# Designing a nanobody against a tapeworm RWD domain-containing protein

The target is an RWD domain-containing protein from Hymenolepis diminuta.

Target sequence: MSLLEFEMVGIKSAIESEDQMQYEYVDDTSSQFVIQRVFARPVTYIFHIPSNYPREIPTFQYIGEEARLVNSVNAFPDTDRTLTRLFLRVIFLDYLRYNIPFPDCFMAIDPIFYLYLQNQYESSTE

Starting nanobody, numbered sequentially like the target: DVQLQASGGGSVQAGGSLRLSCVASQNVTEFFSMGWYRQVPGSQRERVALILLVFIYYAGSVEGRFTISRDNAKNSIYLQMNNLKPEDSAVYYCRARNKKDYWGQGTQVTVSS

In silico complex, binder last:
Amino acid sequence: MSLLEFEMVGIKSAIESEDQMQYEYVDDTSSQFVIQRVFARPVTYIFHIPSNYPREIPTFQYIGEEARLVNSVNAFPDTDRTLTRLFLRVIFLDYLRYNIPFPDCFMAIDPIFYLYLQNQYESSTE
Amino acid sequence: DVQLQASGGGSVQAGGSLRLSCVASQNVTEFFSMGWYRQVPGSQRERVALILLVFIYYAGSVEGRFTISRDNAKNSIYLQMNNLKPEDSAVYYCRARNKKDYWGQGTQVTVSS
Repeated sequence: MSLLEFEMVGIKSAIESEDQMQYEYVDDTSSQFVIQRVFARPVTYIFHIPSNYPREIPTFQYIGEEARLVNSVNAFPDTDRTLTRLFLRVIFLDYLRYNIPFPDCFMAIDPIFYLYLQNQYESSTE
Repeated sequence: DVQLQASGGGSVQAGGSLRLSCVASQNVTEFFSMGWYRQVPGSQRERVALILLVFIYYAGSVEGRFTISRDNAKNSIYLQMNNLKPEDSAVYYCRARNKKDYWGQGTQVTVSS
């Protein structure tokens, strides 16, 4: 089982336990992991997985209500080198923006990275 | 509950055409994605064509020959299959997704050389 296959099992299982998200995985000539969260104003995240992953790291784009495509190269290549960590950071910041508690099923994917994200974004409330 | 009714399968000679239809029991615009999958005995079900929001995707083996479309007024999606090849022979399934996967019963496509 490749690293990508292992990560996809964990991420898909977590999304399937979360009532507020759904996904499609498209693996034709390019691999795209497309996630929609449906609360508030629905947002679609498109994770681009390079064909030589994990040698090259993933990136993402998103499409919000305004149909604005935000091209976000992975800005944290030193910490978010895996699809899992990129996914967790992107979704963590999305839920934080709307003041929605981060689901236990996502915390459980990488609890150490979740604590890092909490420390970076939540524990300095001043 | 969501019901999907697939139809339009049959037997055709290579080079021929078929059009599959899938009727849903609710508005097709309410699904995150809808598509066509196919399965040959002994193999896993493979994606053939997908409407994902406003995007359309095809398997490489059918691109240029198959066209998926949606008719909102008839709550239906279609798969136009042109220039059919023997390797396209399979049971074709309609799928719709909105949090859950909903599957139609299959319709057999048989392409003889």

All structures and effects on binding described here are computed predictions, not measurements.

## Trial 1

Phe32Ile + Asn98Asp + Lys99Asn in the binder is predicted to weaken binding greatly, and the starting design remains the current lead. In the lead, Phe32 of CDR1 rests against target Gln22, Tyr23, Glu24 and Gln36. In CDR3, Asn98 grazes target Gln22, while Lys99 hydrogen-bonds to Gln22 and the Asp19 backbone. The variant cannot be placed reliably. Shrinking the ring or moving the loop's charge toward negative near an acidic surface could each be responsible.

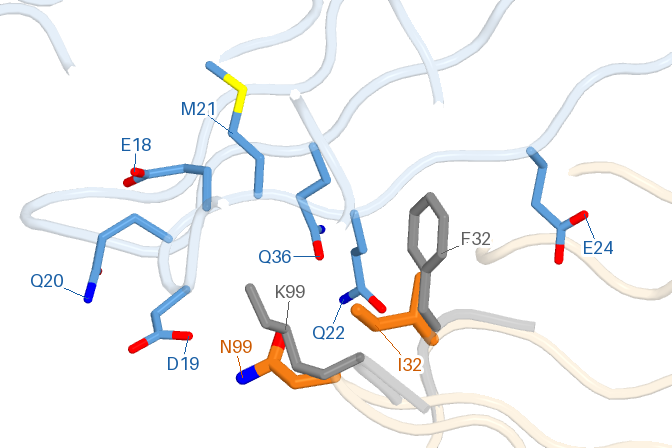
Phe32Ile and Lys99Asn, overlaid on the earlier pose near target Asp19, Gln22, Glu24 and Gln36, with old side chains gray, new ones orange and target residues blue. Here and below, any dashes link polar atoms that lie close in one sampled model; the text follows the consensus of the predictions, so the two can differ.

## Trial 2

For Leu52Glu + Phe55Asn + Tyr58Glu, the computed verdict is an impaired binder. These positions lie in CDR2, where Leu52 contacts target Glu24 and Val34, Phe55 contacts Ile63, and Tyr58 only brushes Asp28. No dependable pose emerges. The edits trade hydrophobic side chains for polar ones and bring acids toward target acids, either of which plausibly hurts.

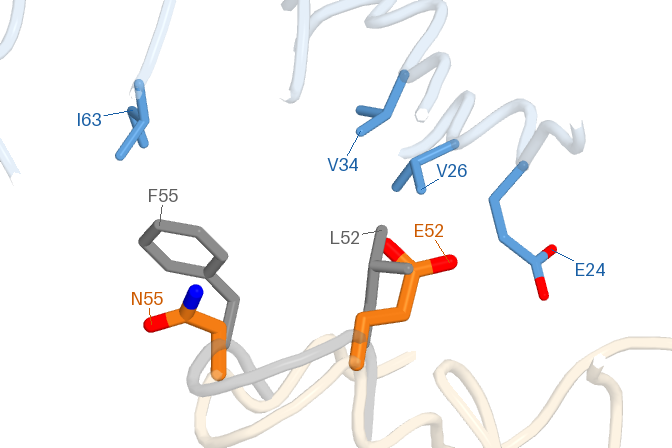
Phe55Asn and Leu52Glu, overlaid on the earlier pose beside target Glu24, Val26, Val34 and Ile63.

## Trial 3

The Thr29Ser + Leu52Thr + Asn98Ser variant looks, in prediction, like a far worse binder than the current lead. Its placement is uncertain, so only the old contacts guide us. Binder Thr29 in CDR1 has no lasting contact and Asn98 is marginal, which makes the loss of Leu52's hydrophobic contact with target Val34 the natural, though unproven, suspect.

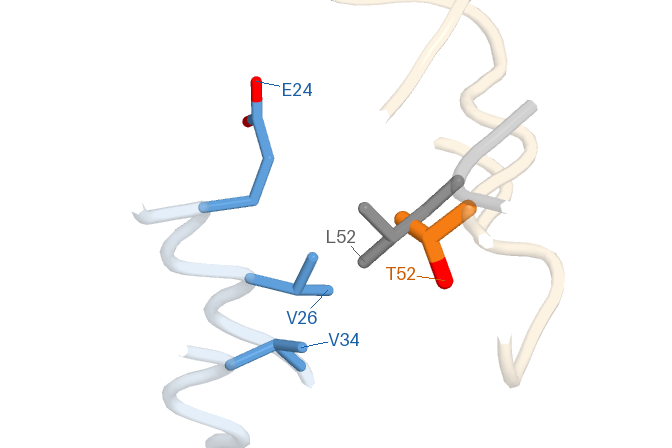
Leu52Thr with target Glu24, Val26 and Val34.

## Trial 4

The binder with Ser33Lys + Leu53Tyr + Asn98Gln is predicted to be a much weaker hit. In the lead, Ser33 of CDR1 hydrogen-bonds to target Glu24 and Leu53 of CDR2 lies against Thr44. The variant has no trustworthy pose. Lysine might seem a good partner for glutamate, but it may be too long for a site that serine already spans, and tyrosine may crowd Thr44.

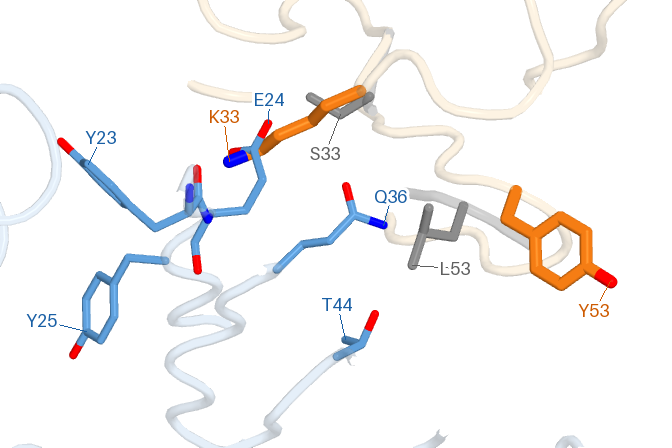
Leu53Tyr and Ser33Lys, overlaid on the earlier pose near target Glu24, Gln36 and Thr44.

## Trial 5

The prediction for Phe32Tyr is severely impaired binding. This single edit adds only a hydroxyl to the ring lying across target Gln22, Tyr23, Glu24 and Gln36, yet the binder no longer settles convincingly. The ring's tip probably has little tolerance for extra length or polarity.

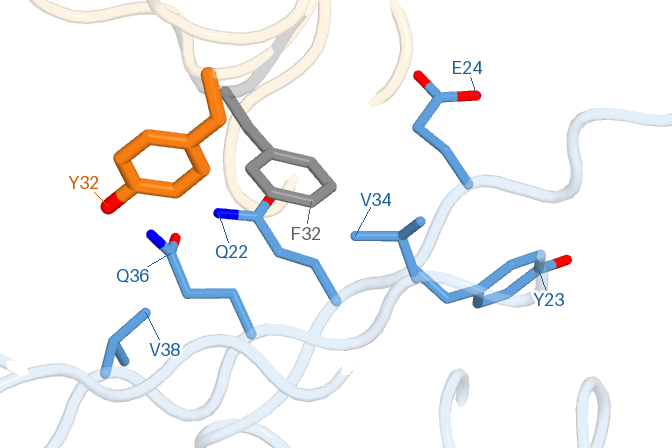
Phe32Tyr, overlaid on the earlier pose among target Gln22, Tyr23, Glu24, Val34 and Gln36.

## Trial 6

Phe32Leu is predicted to strengthen binding, and this variant becomes the current lead. Leucine touches the same target residues as phenylalanine, so an aromatic ring is not required. Elsewhere, binder Lys99 shifts a hydrogen bond from the target's Asp19 backbone to that of Ile15, and framework Arg47 loses its bond to the target's Tyr25 backbone. These contacts do not clearly explain the gain.

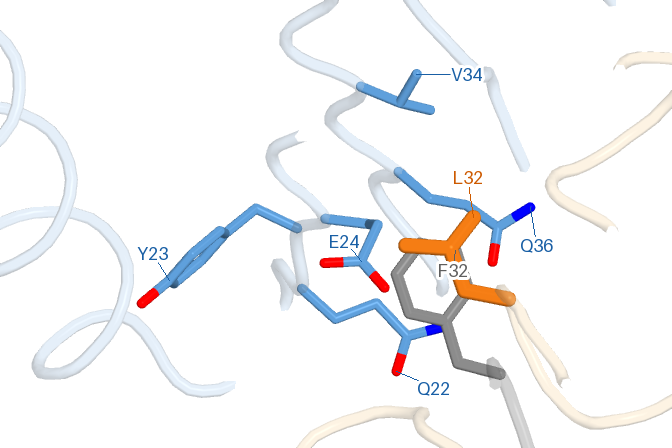
Phe32Leu with target Gln22, Tyr23, Glu24, Val34 and Gln36.

## Trial 7

For Leu53Val + Val54Met + Asn98Glu, the computed verdict is a roughly equivalent binder, so the lead stands. Met54 reaches target Ile63, where Val54 had no stable contact. However, Val53 only skims the surface, whereas Leu53 sat against Thr44 and Ile46, and binder Ser33 loses its packing against target Glu24. Position 98 stays marginal. Gains and losses appear to cancel.

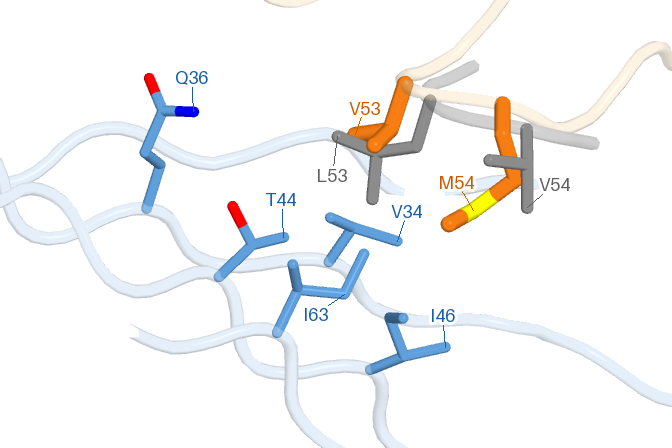
Leu53Val and Val54Met near target Thr44, Ile46 and Ile63.

## Trial 8

The Leu50Ile + Phe55Tyr + Arg97Met variant is predicted to be a worse binder. In CDR2, Ile50 preserves the contact with target Glu24, but Tyr55 merely grazes Ile46, which Phe55 engaged. In CDR3, Met97 cannot reproduce arginine's hydrogen bond to the target's Tyr23 backbone. Binder Leu32 also loses its packing on Glu24 and Gln36. New hydrogen bonds from binder Asn98 and Lys99 apparently fail to compensate.

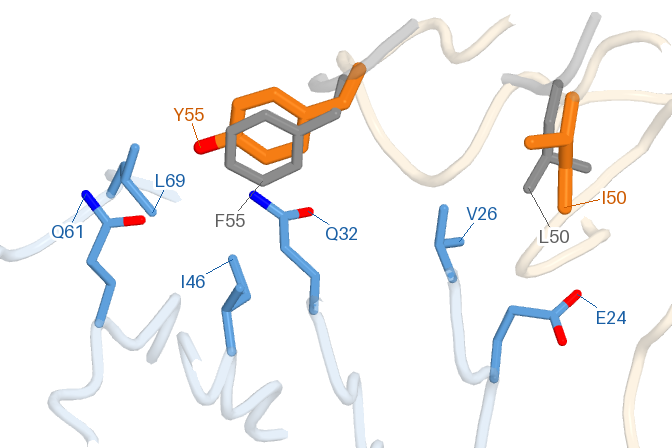
Phe55Tyr and Leu50Ile with target Glu24, Val26, Gln32 and Ile46.

## Trial 9

The binder with Leu32Phe + Leu52Val + Phe55Leu is a stronger predicted hit and becomes the current lead. The restored Phe32 covers leucine's contacts and adds target Val34, which the shorter Val52 gives up while staying against Glu24. Leu55 contacts both Ile46 and Ile63, where Phe55 engaged only Ile46. Binder Asn98 gains a hydrogen bond to target Gln22, and Lys99 loses its bond to Ile15.

Smaller CDR2 side chains may let the ring seat better, although no edit is isolated. An edit that helped earlier, such as Phe32Leu, need not belong in a better combination.

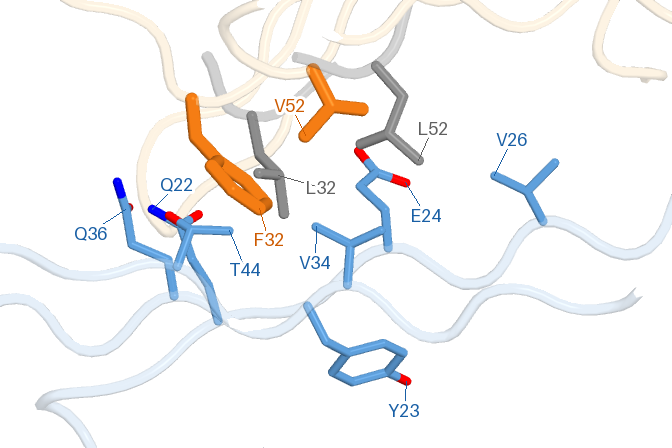
Leu32Phe and Leu52Val with target Gln22, Tyr23, Glu24, Val34 and Gln36.

## Trial 10

The prediction for Leu53Val + Val54Met + Asn98Glu, now applied to the new lead, is improved binding, and all three edits carry forward. Val53 keeps target Thr44 and adds Ile63. Met54 keeps Ala67 and also reaches Ile63, while Glu98 retains the hydrogen bond to Gln22. Binder Arg97 gains packing and a salt bridge with target Glu24, and Lys99 bonds to the Asp19 backbone.

The same edits made little difference in trial 7. Their value thus depends on the residues at 32, 52 and 55, perhaps because those set how CDR2 meets the hydrophobic patch.

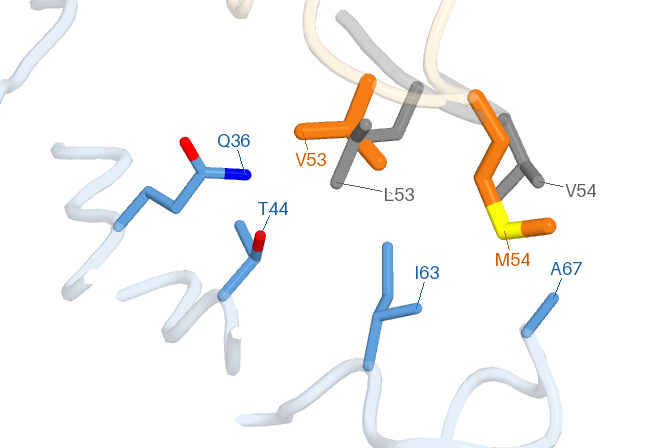
Leu53Val and Val54Met with target Gln36, Thr44, Ile63 and Ala67.

## Trial 11

Val53Ile + Tyr58Phe + Arg97Ala is predicted to weaken binding sharply. Alanine removes Arg97's salt bridge with target Glu24 and its hydrogen bond to the Tyr23 backbone. Ile53 makes only glancing contacts, and binder Met54 leaves target Ala67, although Leu55 picks up Val34. Position 58 remains peripheral. Both the lost charge and the disturbed CDR2 packing are plausible causes.

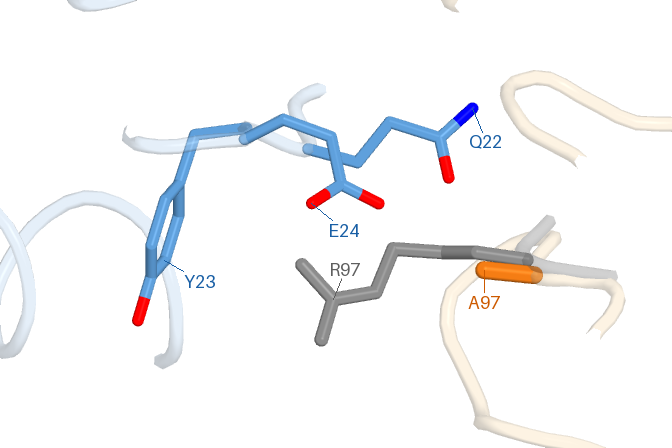
Arg97Ala with target Gln22, Tyr23 and Glu24.

## Trial 12

For Val53Pro, the computed verdict is a badly impaired binder. Valine's packing against target Thr44 and Ile63 dwindles to light touches. Proline is similar in size, but it restricts the backbone and lacks an amide hydrogen, so it may distort the CDR2 turn as well as fit less closely.

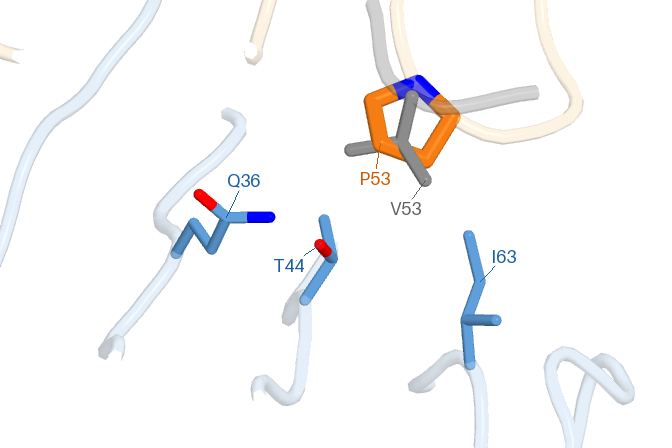
Val53Pro with target Gln36, Thr44 and Ile63.

## Trial 13

The Tyr58His variant looks, in prediction, neither better nor worse than the current lead, which is retained. Both side chains only brush target Asp28. Binder Lys99 loses hydrogen bonds to the backbones of target Glu18 and Met21 without evident cost, suggesting that these particular bonds are dispensable.

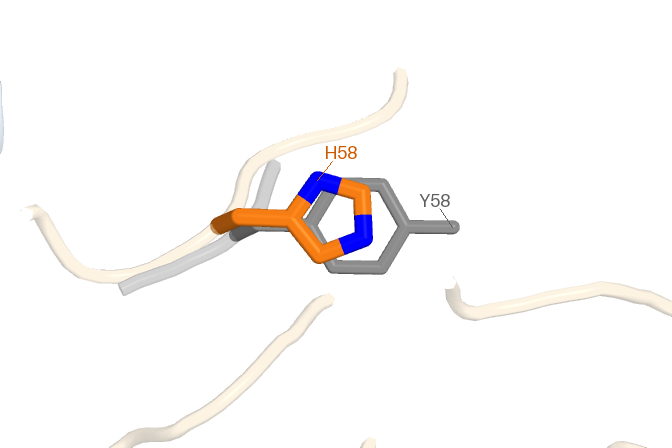
Tyr58His, with no target residue close enough to be drawn.

## Trial 14

The binder with Phe32Tyr is predicted to be a far weaker hit. Tyrosine hydrogen-bonds to the backbone of target Val34 but no longer packs against that residue. Meanwhile, binder Arg97 loses its packing and salt bridge with target Glu24, and Lys99 loses its bond to Asp19. Accommodating the hydroxyl probably shifts the binder. As trial 5 also suggests, this site prefers a nonpolar tip, even when a hydrogen bond is available.

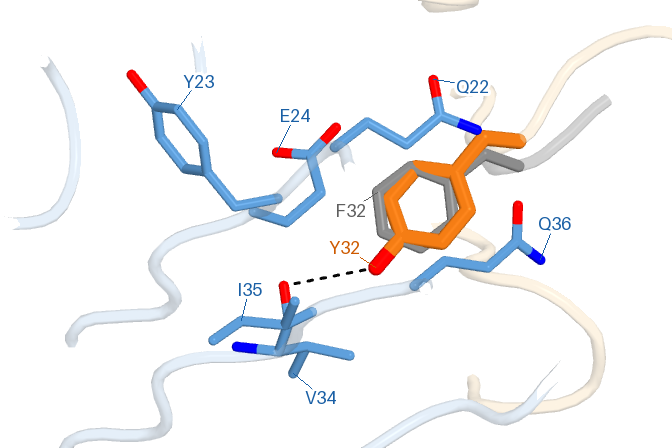
Phe32Tyr with target Gln22, Tyr23, Glu24, Val34 and Gln36.

## Trial 15

The prediction for Phe32Tyr + Ser33His + Tyr58Asn is heavily impaired binding. No reliable pose is found. Tyr32 is already very costly alone, so we cannot tell how much is added by putting a bulky histidine where Ser33 bonds to target Glu24, or by changing the peripheral position 58.

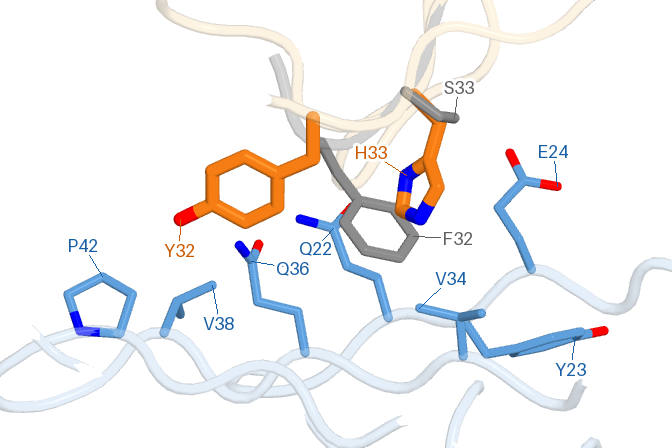
Phe32Tyr and Ser33His, overlaid on the earlier pose near target Gln22, Glu24, Val34 and Gln36.

## Trial 16

Val53Leu + Leu55Trp + Tyr57Gly is predicted to weaken binding substantially. Glycine strips away the CDR2 ring that lies against target Val26 and Gln32 and hydrogen-bonds to the latter. Leu53 keeps Thr44 and Trp55 keeps Ile46, but both lose Ile63. Binder Met54 also lets go of Ile63 and Ala67, and Arg97 stops packing on Glu24. Larger hydrophobic side chains here yield less contact, perhaps by propping the loop away.

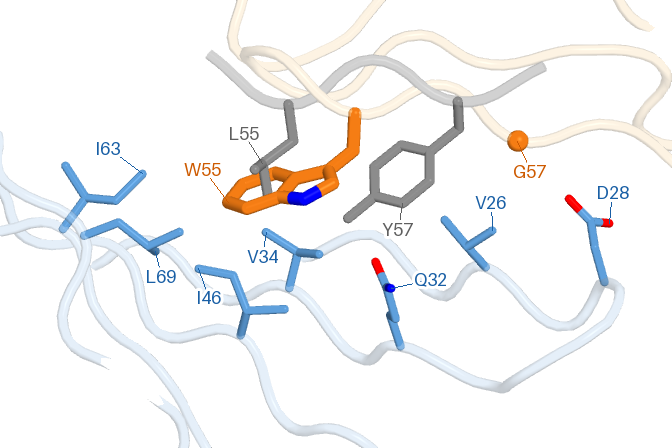
Leu55Trp and Tyr57Gly with target Val26, Gln32, Ile46 and Ile63.

## Trial 17

For Tyr58Leu, the computed verdict is an essentially equivalent binder, and the lead is unchanged. Leucine, like tyrosine and histidine, only grazes target Asp28. Such different side chains are probably interchangeable because this position sits at the rim of the interface.

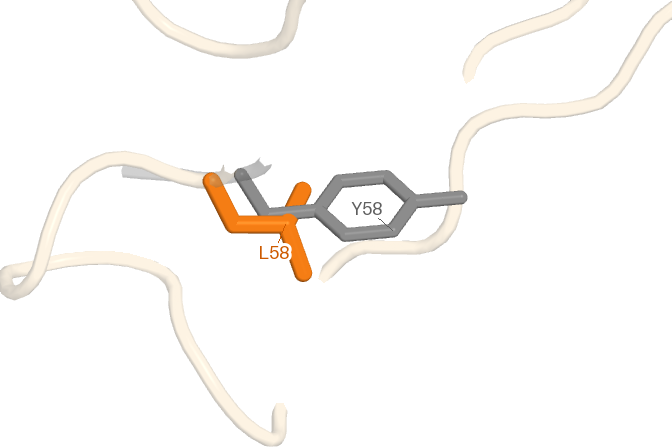
Tyr58Leu, with no target residue near enough to be shown.

## Trial 18

The Val53Leu variant is predicted to be a worse binder than the current lead. Leucine retains target Thr44 but loses Ile63, and binder Arg97 loses its packing and salt bridge with target Glu24. This reversal isolates one edit from trial 10 and shows that valine contributes in this setting, possibly because its compact shape lets both loops sit close.

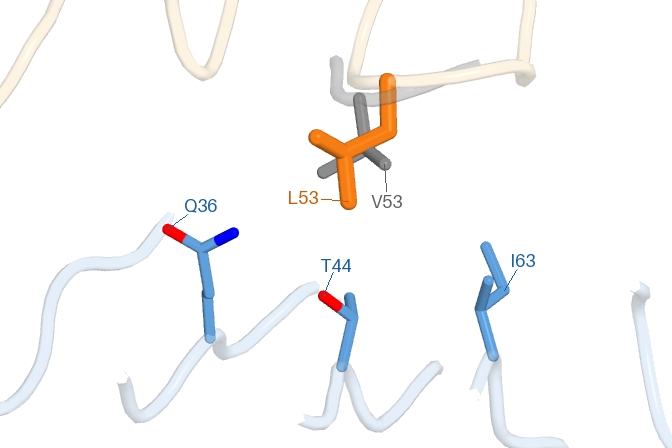
Val53Leu with target Gln36, Thr44 and Ile63.

## What the predictions favor

The best design is that of trial 10, which differs from the start by Leu52Val + Leu53Val + Val54Met + Phe55Leu + Asn98Glu. It is predicted to bind far better than the start, with a confidently modelled interface.

Final sequence: DVQLQASGGGSVQAGGSLRLSCVASQNVTEFFSMGWYRQVPGSQRERVALIVVMLIYYAGSVEGRFTISRDNAKNSIYLQMNNLKPEDSAVYYCRAREKKDYWGQGTQVTVSS

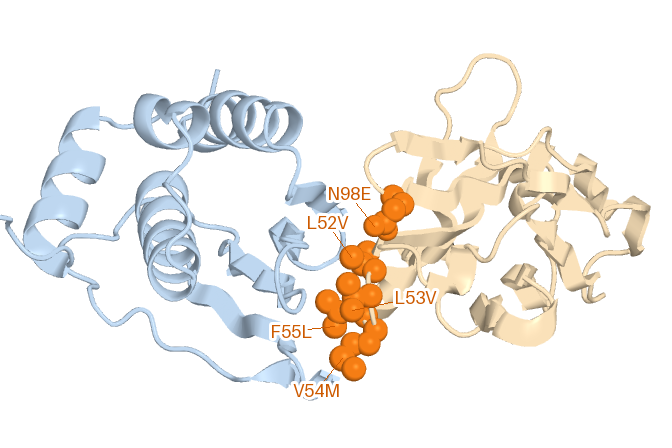
The whole final complex, with the target pale blue, the binder pale orange and side chains that differ from the start as orange spheres.

The predictions favor a nonpolar side chain at binder position 32, lying across target Gln22 to Glu24 and Gln36. Leucine works in the starting context, and phenylalanine serves in the final one. In CDR2 they favor an aliphatic run: Val52 against target Glu24 and Val34, then Val53, Met54 and Leu55 around Ile63, reaching Thr44, Ala67 and Ile46 respectively. Tyr57 extends this surface to Val26 and Gln32.

The acidic parts of the target are met by hydrogen-bond donors and positive charges. Binder Ser33 bonds to target Glu24, Arg95 and Arg97 form salt bridges with it, and Arg47 pairs with Asp28. Glu98 and Lys99 engage Gln22, with Lys99 also reaching the nearby loop backbone. None of these residues is tested alone, so their individual worth is inferred. Position 58 tolerates histidine or leucine.

The clearest things to avoid are tyrosine at 32, proline at 53 and, in the final context, leucine at 53. Combined edits also argue, less directly, against polar residues at 52 and 55, added bulk at 33 and 55, and removing Tyr57, Arg97 or Lys99.